# Changing an antibody Fv against a Pedobacter DUF1801 protein

The target is a DUF1801 domain-containing protein from Pedobacter.

Target sequence: MKTDFVEIFQTIRAEIQPYAVQGLNATVNSETSYQLFTAKAIATDDNAKDEIFFAGVEIKKDHVSLKFMETKNGDQTSIFHPELLKLLNDKSSLKITELDDLLLEKISVALATTFTHFKHNEWV

Starting Fv, numbered sequentially along each chain: VH: EVQLQQSGAELVKPGASVKLSCTASGFTSDIYYIHWVKQRPEKGLEWIGRISLKSGKTKYDPKFQDKATITADTSSNTAYLQLSSLTSEDTAVYYCAGETKYGMSYWGQGTTLTVSS VL: DIQMTQSPASLSASVGETVTITCRASGNNGGLTAWYQQKQGKSPQLLVYNARNLLDGVPSRFSGSGSGTQYSLKINSLQPEDFGSYYCQHNLVLPFTFGGGTKLEIK

Every structure and binding outcome here comes from computation, not experiment.

## Round 1: heavy-chain S55G + light-chain V93Y

Problem: Does this pair leave binding unchanged?

Solution: No, predicted binding goes down, so the starting design remains the reference, the best design so far. Light-chain Y93 packs against target P18 and Q22 and hydrogen-bonds to the P18 backbone, where valine only grazed the target. Heavy-chain G55 still bonds to target E122, now through its backbone. These contacts don't explain the decline.

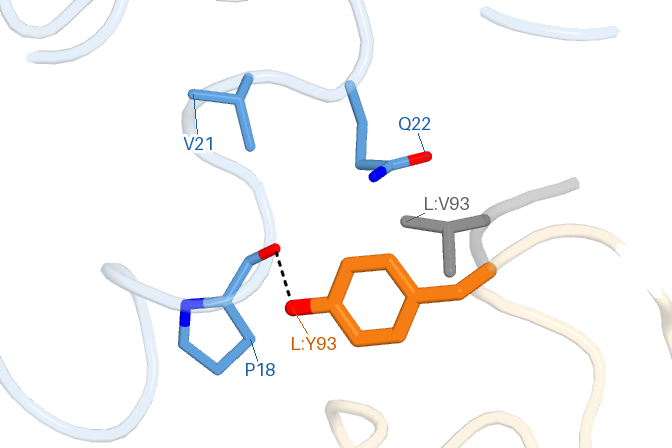
Light-chain V93Y, with the old side chain gray, the new one orange, and target P18, V21 and Q22 blue. Each close-up shows one of several predicted models, with close polar atoms joined by dashes; some don't hold up in repeat predictions, and the text doesn't count them.

## Round 2: heavy-chain E99R + light-chain L32M + N53L + N91G

Problem: Would the Fv bind better or worse after these changes?

Solution: Far worse, the model predicts, and it finds no reliable placement. In the reference, heavy-chain E99 forms a salt bridge with target K119 and a hydrogen bond with H120. Arginine would put a positive charge beside that lysine, a plausible cause, though light-chain L32M also alters a residue nestled against target Y19 and A112.

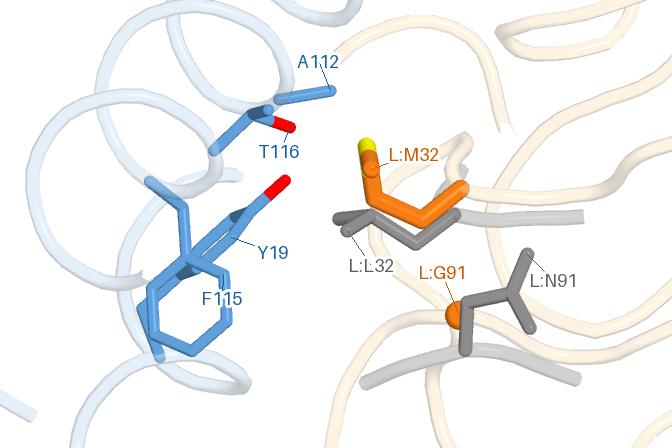
Light-chain L32M + N91G laid onto the reference pose, near target Y19, A112, F115 and T116.

## Round 3: heavy-chain T100S + light-chain V93Q

Problem: I'm curious: does this pair hold the target more firmly than the reference does?

Solution: No, about as firmly in the model, so neither change is kept. Heavy-chain S100 skims target H120 just as threonine did. Light-chain Q93 reaches far enough to pack against target Q22, without evident benefit.

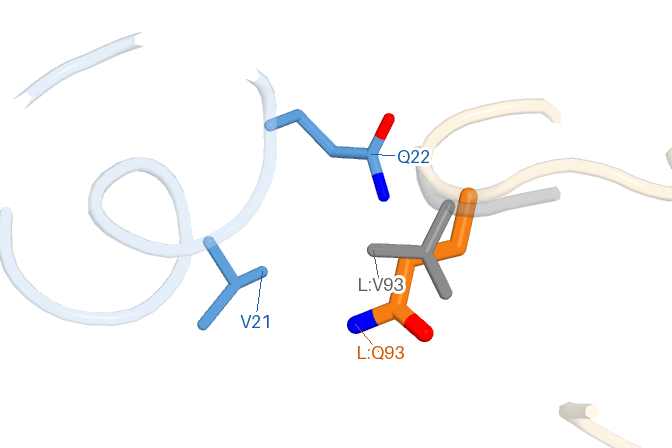
Light-chain V93Q beside target V21 and Q22.

## Round 4: heavy-chain E99L + light-chain N53V + L92W

Problem: Does this variant bind less or more avidly than the reference?

Solution: Far less avidly, by prediction, with no trustworthy bound structure. Leucine at heavy-chain 99 cannot make glutamate's polar bonds to target K119 and H120. Tryptophan may also crowd the spot where light-chain L92 meets target P18, Y19 and F115. The effects can't be separated.

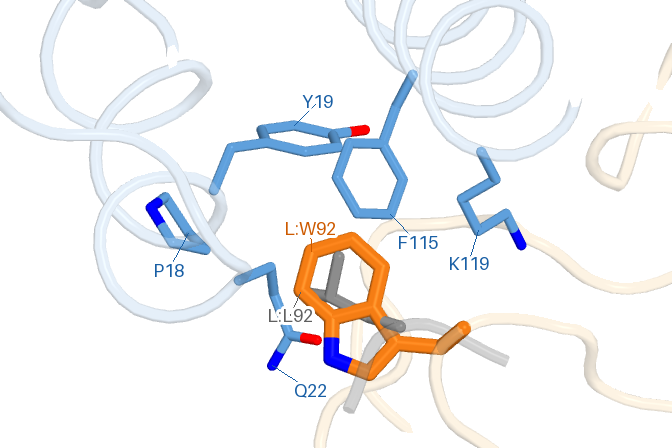
Light-chain L92W with target P18, Y19, Q22, F115 and K119.

## Round 5: heavy-chain S52N + E99R + light-chain L32Y

Problem: In the model, do these changes tighten or loosen the complex?

Solution: They loosen the modelled complex greatly, leaving its arrangement uncertain. Heavy-chain S52 was bonded to target E122, and light-chain L32 sat against target Y19 and A112, so larger replacements might not fit. Still, every variant lacking the acid at heavy-chain 99 has fared badly, which suggests it matters.

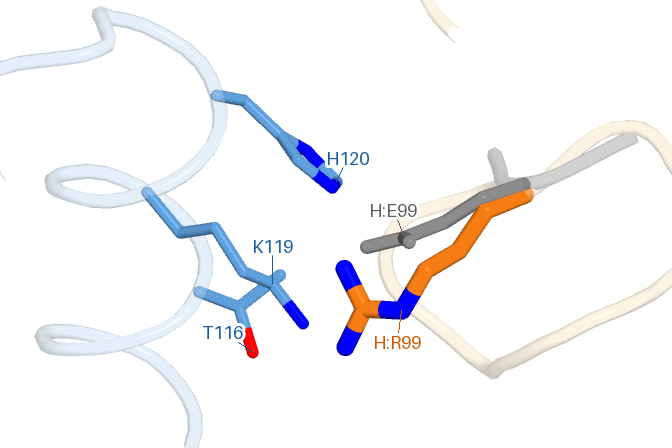
Heavy-chain E99R laid onto the reference pose, near target T116, K119 and H120.

## Round 6: light-chain Y49Q + R52K

Problem: Does this pair leave binding unchanged?

Solution: Yes, predicted binding is about the same, and the reference stays. Light-chain K52 preserves the positive charge and the salt bridge to target E105, while giving up arginine's packing against target V109. Neither residue at light-chain 49 makes a lasting contact here.

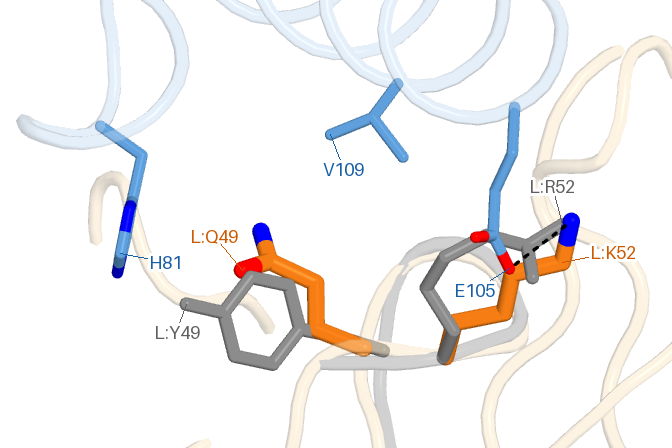
Light-chain Y49Q + R52K with target H81, E105 and V109.

## Round 7: light-chain G30A + V93D + L94V

Problem: Would the Fv bind better or worse after these changes?

Solution: Better, by prediction, and this becomes the reference. Light-chain G30 offered a backbone hydrogen bond to target Y19; alanine instead packs against P18 and Y19, whose rings plausibly suit its methyl group. Light-chain D93 settles against target V21, while light-chain 94 loses a faint touch on target Q22 and light-chain R52 stops packing against target V109. No single change can claim the gain.

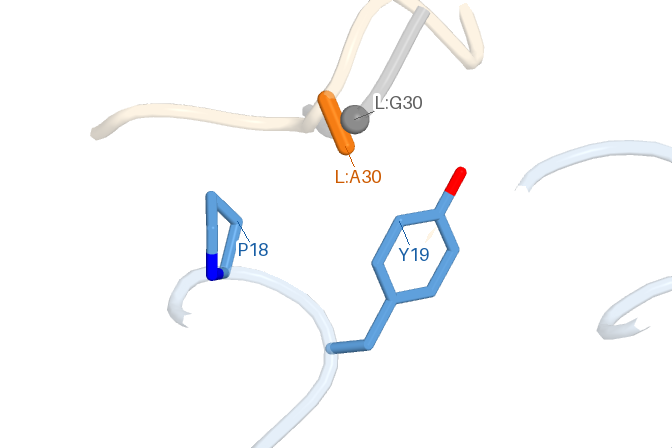
Light-chain G30A beside target P18 and Y19.

## Round 8: light-chain T33L + N91D

Problem: What do you think: is the target now held more firmly than by the reference?

Solution: No, about as firmly in the model, and the pair is dropped. Light-chain N91 only brushed target K119, whereas aspartate makes a salt bridge and a backbone hydrogen bond to it. Light-chain 33 stays out of contact. The cost of stripping water from the charges may offset the new bonds.

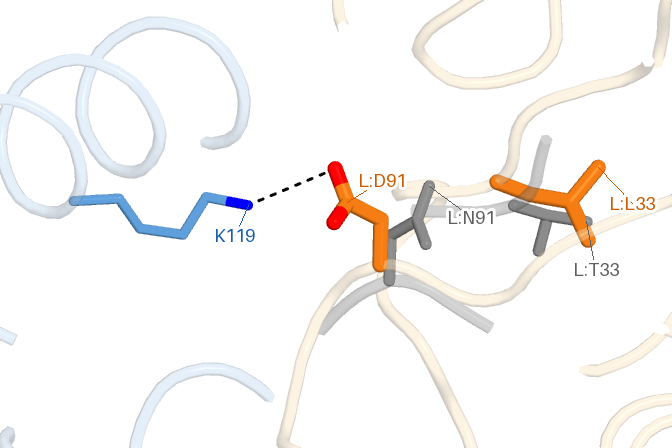
Light-chain T33L + N91D with target K119.

## Round 9: heavy-chain Y33F + K57R + light-chain F96D

Problem: Can you tell whether this variant binds less or more avidly than the reference?

Solution: About equally avidly, as computed, so the reference stands. Heavy-chain F33 still packs against target K119 and H120 but, lacking the hydroxyl, loses the bond to the K119 backbone. Heavy-chain R57 gains a salt bridge to target E122 yet approaches the like-charged target K40. Light-chain 96 makes no stable contact either way. Gains and losses may cancel.

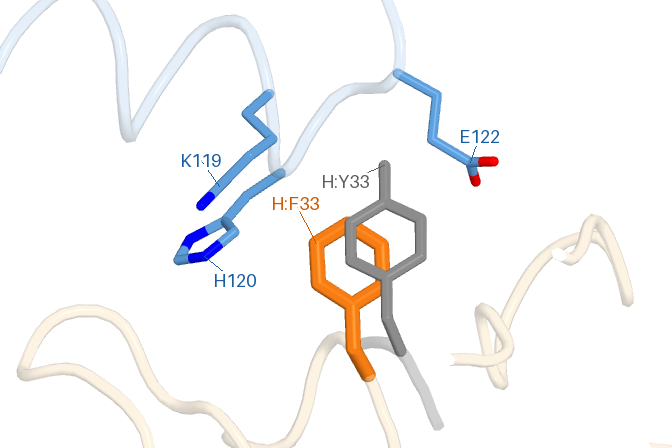
Heavy-chain Y33F beside target K119, H120 and E122.

## Round 10: heavy-chain Y32I + Y33M + S52G + light-chain D93V

Problem: In the model, do these changes tighten or loosen the complex?

Solution: They loosen the modelled complex. Heavy-chain M33 lies against target H120 and E122 but loses tyrosine's hold on K119. Heavy-chain G52 lacks serine's hydrogen bond to target E122, and heavy-chain E99 loses its salt bridge. Heavy-chain I32 and light-chain V93 keep their predecessors' contacts, so the weaker grip around target K119 and E122 is the likelier cause.

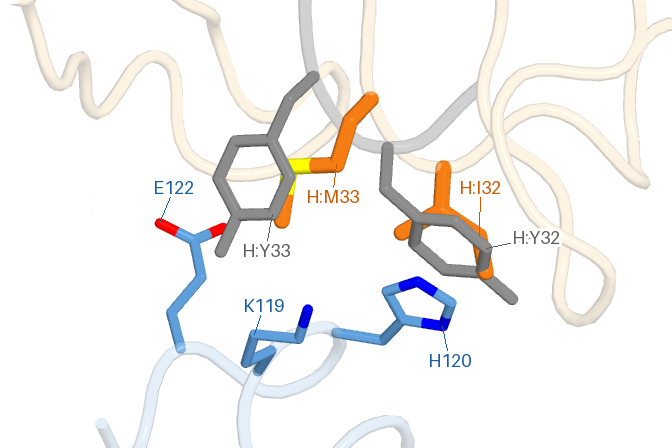
Heavy-chain Y32I + Y33M with target K119, H120 and E122.

## Round 11: heavy-chain Y33D + K54T + K57Y + light-chain N50D

Problem: Does this set leave binding unchanged?

Solution: No, predicted binding falls sharply, and the model cannot settle on a complex. Aspartate at heavy-chain 33 removes the ring that lay against target K119 and H120. It also adds negative charge near target E122 just as two nearby heavy-chain lysines disappear, so repulsion may contribute.

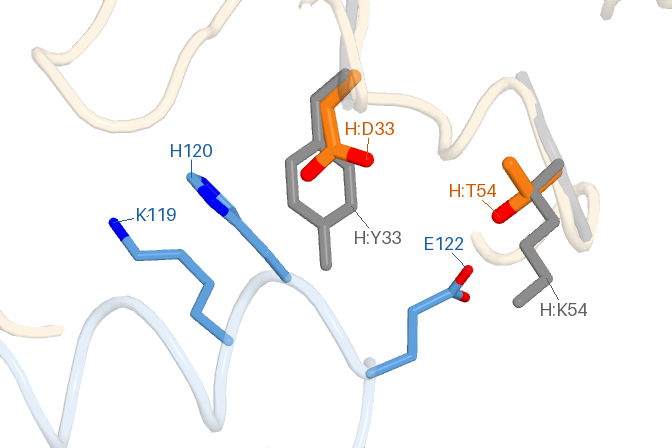
Heavy-chain Y33D + K54T laid onto the reference pose, near target K119, H120 and E122.

## Round 12: heavy-chain Y33F + K57R + light-chain N29V + N53V

Problem: Would the Fv bind better or worse after these changes?

Solution: Better, the model says, and all four enter the reference. Heavy-chain F33 keeps its ring packing, and R57 bridges to target E122, this time without nearing target K40. Light-chain V29 makes no contact, but V53 newly meets target V109, a natural hydrophobic match.

Elsewhere, light-chain N50, R52 and N91 gain contacts with target A112, V109 and K119, respectively. Target K119 loses both its salt bridge to heavy-chain E99 and its unfavorable closeness to heavy-chain R50. The same heavy-chain pair brings no gain alongside light-chain F96D in round 9, which points toward light-chain N53V without isolating it.

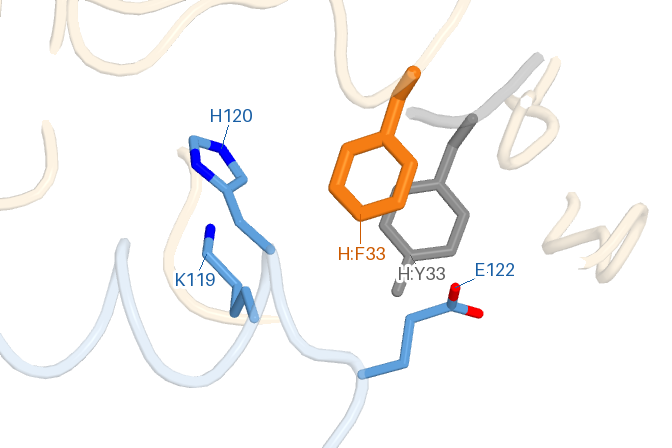
Heavy-chain Y33F with target K119, H120 and E122.

## Round 13: light-chain R52G + N91I + D93S

Problem: I wonder: do these changes leave the target more firmly bound than the reference does?

Solution: No, the predicted hold is similar, and they are set aside. Light-chain G52 gives up the salt bridge to target E105 and the packing against V109, so those contacts appear dispensable. Light-chain I91 keeps the backbone hydrogen bond to target K119, which needs no polar side chain, while light-chain S93 eases away from target Q22.

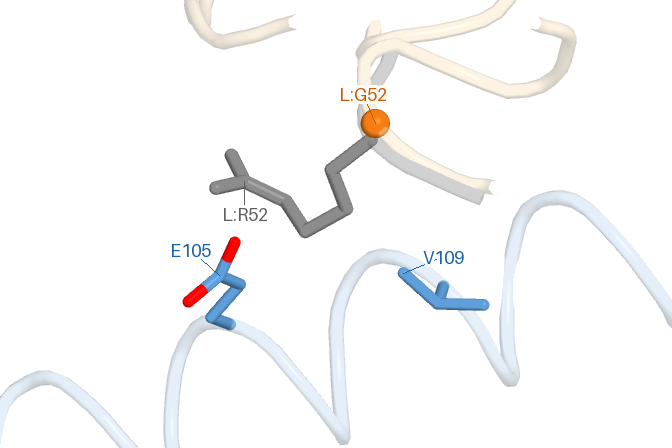
Light-chain R52G beside target E105 and V109.

## Round 14: heavy-chain E99D + light-chain F96D

Problem: Does this variant bind less or more avidly than the reference?

Solution: More avidly, by prediction, making it the new reference. Heavy-chain D99 keeps the charge, and the hydrogen bond and packing with target H120, on a shorter side chain. Light-chain 96 loses a glancing contact with target K119, and heavy-chain Y102 now rests against target H81. A small loop adjustment could be responsible, but neither change is tested alone.

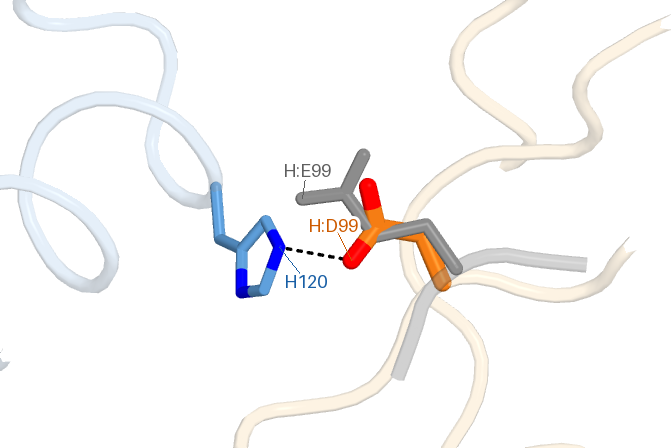
Heavy-chain E99D beside target H120.

## Round 15: heavy-chain T100Q + K101G

Problem: In the model, does this pair tighten or loosen the complex?

Solution: It loosens the modelled complex greatly. Heavy-chain G101 loses lysine's hydrogen bond to the target T77 backbone and merely grazes T116, while heavy-chain Q100 makes no steady contact. The damage spreads: heavy-chain F33 no longer packs against target K119 and H120, and heavy-chain D99 loses its hydrogen bond. Glycine may make the loop too flexible to support these contacts.

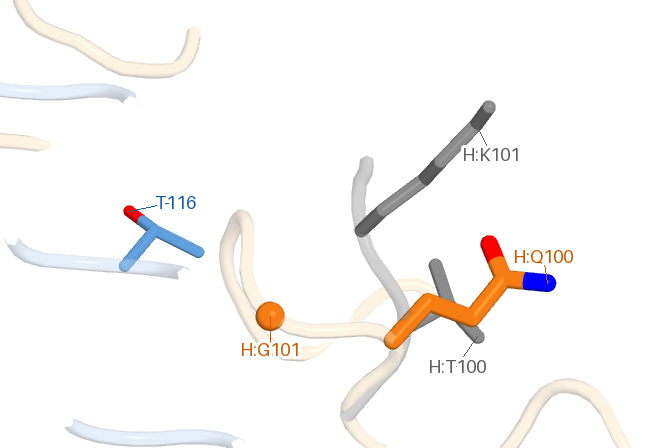
Heavy-chain T100Q + K101G near target T116, with the reference laid onto the new pose.

## Round 16: heavy-chain D99E + light-chain L92F

Problem: Does this pair leave binding unchanged?

Solution: Yes, computed binding is about the same, so the reference holds. Heavy-chain E99 engages target H120 as aspartate did, and light-chain F92 trades target F115 for P18. Heavy-chain F33 and Y102 lose their packing against target K119 and H81, respectively. The tie cautions against crediting round 14 to aspartate or the H81 contact alone.

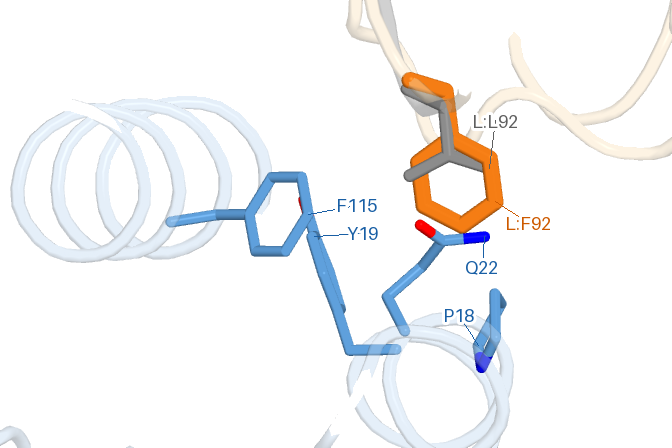
Light-chain L92F with target P18, Y19, Q22 and F115.

## The final design

The overall best comes from round 14 and is predicted to bind far better than the start, with a confidently modelled interface. It carries heavy-chain Y33F + K57R + E99D and light-chain N29V + G30A + N53V + V93D + L94V + F96D.

Final sequence: VH: EVQLQQSGAELVKPGASVKLSCTASGFTSDIYFIHWVKQRPEKGLEWIGRISLKSGRTKYDPKFQDKATITADTSSNTAYLQLSSLTSEDTAVYYCAGDTKYGMSYWGQGTTLTVSS VL: DIQMTQSPASLSASVGETVTITCRASGNVAGLTAWYQQKQGKSPQLLVYNARVLLDGVPSRFSGSGSGTQYSLKINSLQPEDFGSYYCQHNLDVPDTFGGGTKLEIK

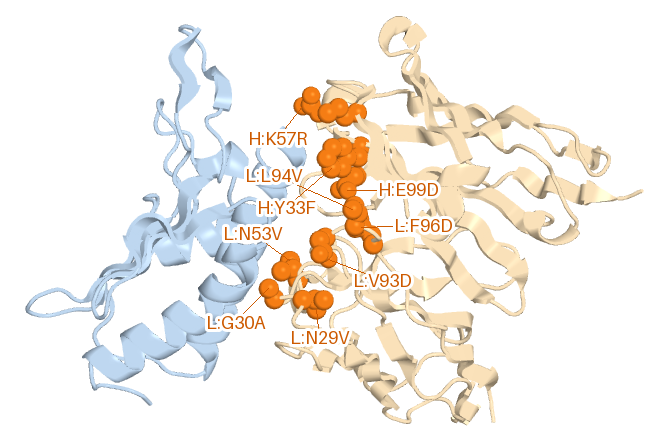
The final complex, with the target pale blue, the binder pale orange, and side chains that differ from the start as orange spheres.

## What this target wants

The predictions favor a heavy chain that grips target K119, H120 and E122. That means an acid at heavy-chain 99, an aromatic ring at 33, and hydrogen-bonding serines at 52 and 55, with arginine at 57 adding a salt bridge. They also favor keeping heavy-chain K101, which reaches the target T77 backbone.

For the light chain, they favor modest hydrophobic side chains against the target's helices: alanine at 30 against target P18 and Y19, leucines at 32 and 92 around target Y19 and F115, and valine at 53 against target V109. Phenylalanine appears tolerated at light-chain 92, and light-chain 52 and 91 seem permissive.

The predictions disfavor variants that remove the acid at heavy-chain 99, take the ring from 33, or put glycine at heavy-chain 52, 55 or 101. Because changes always arrive in groups, each of these preferences is an inference.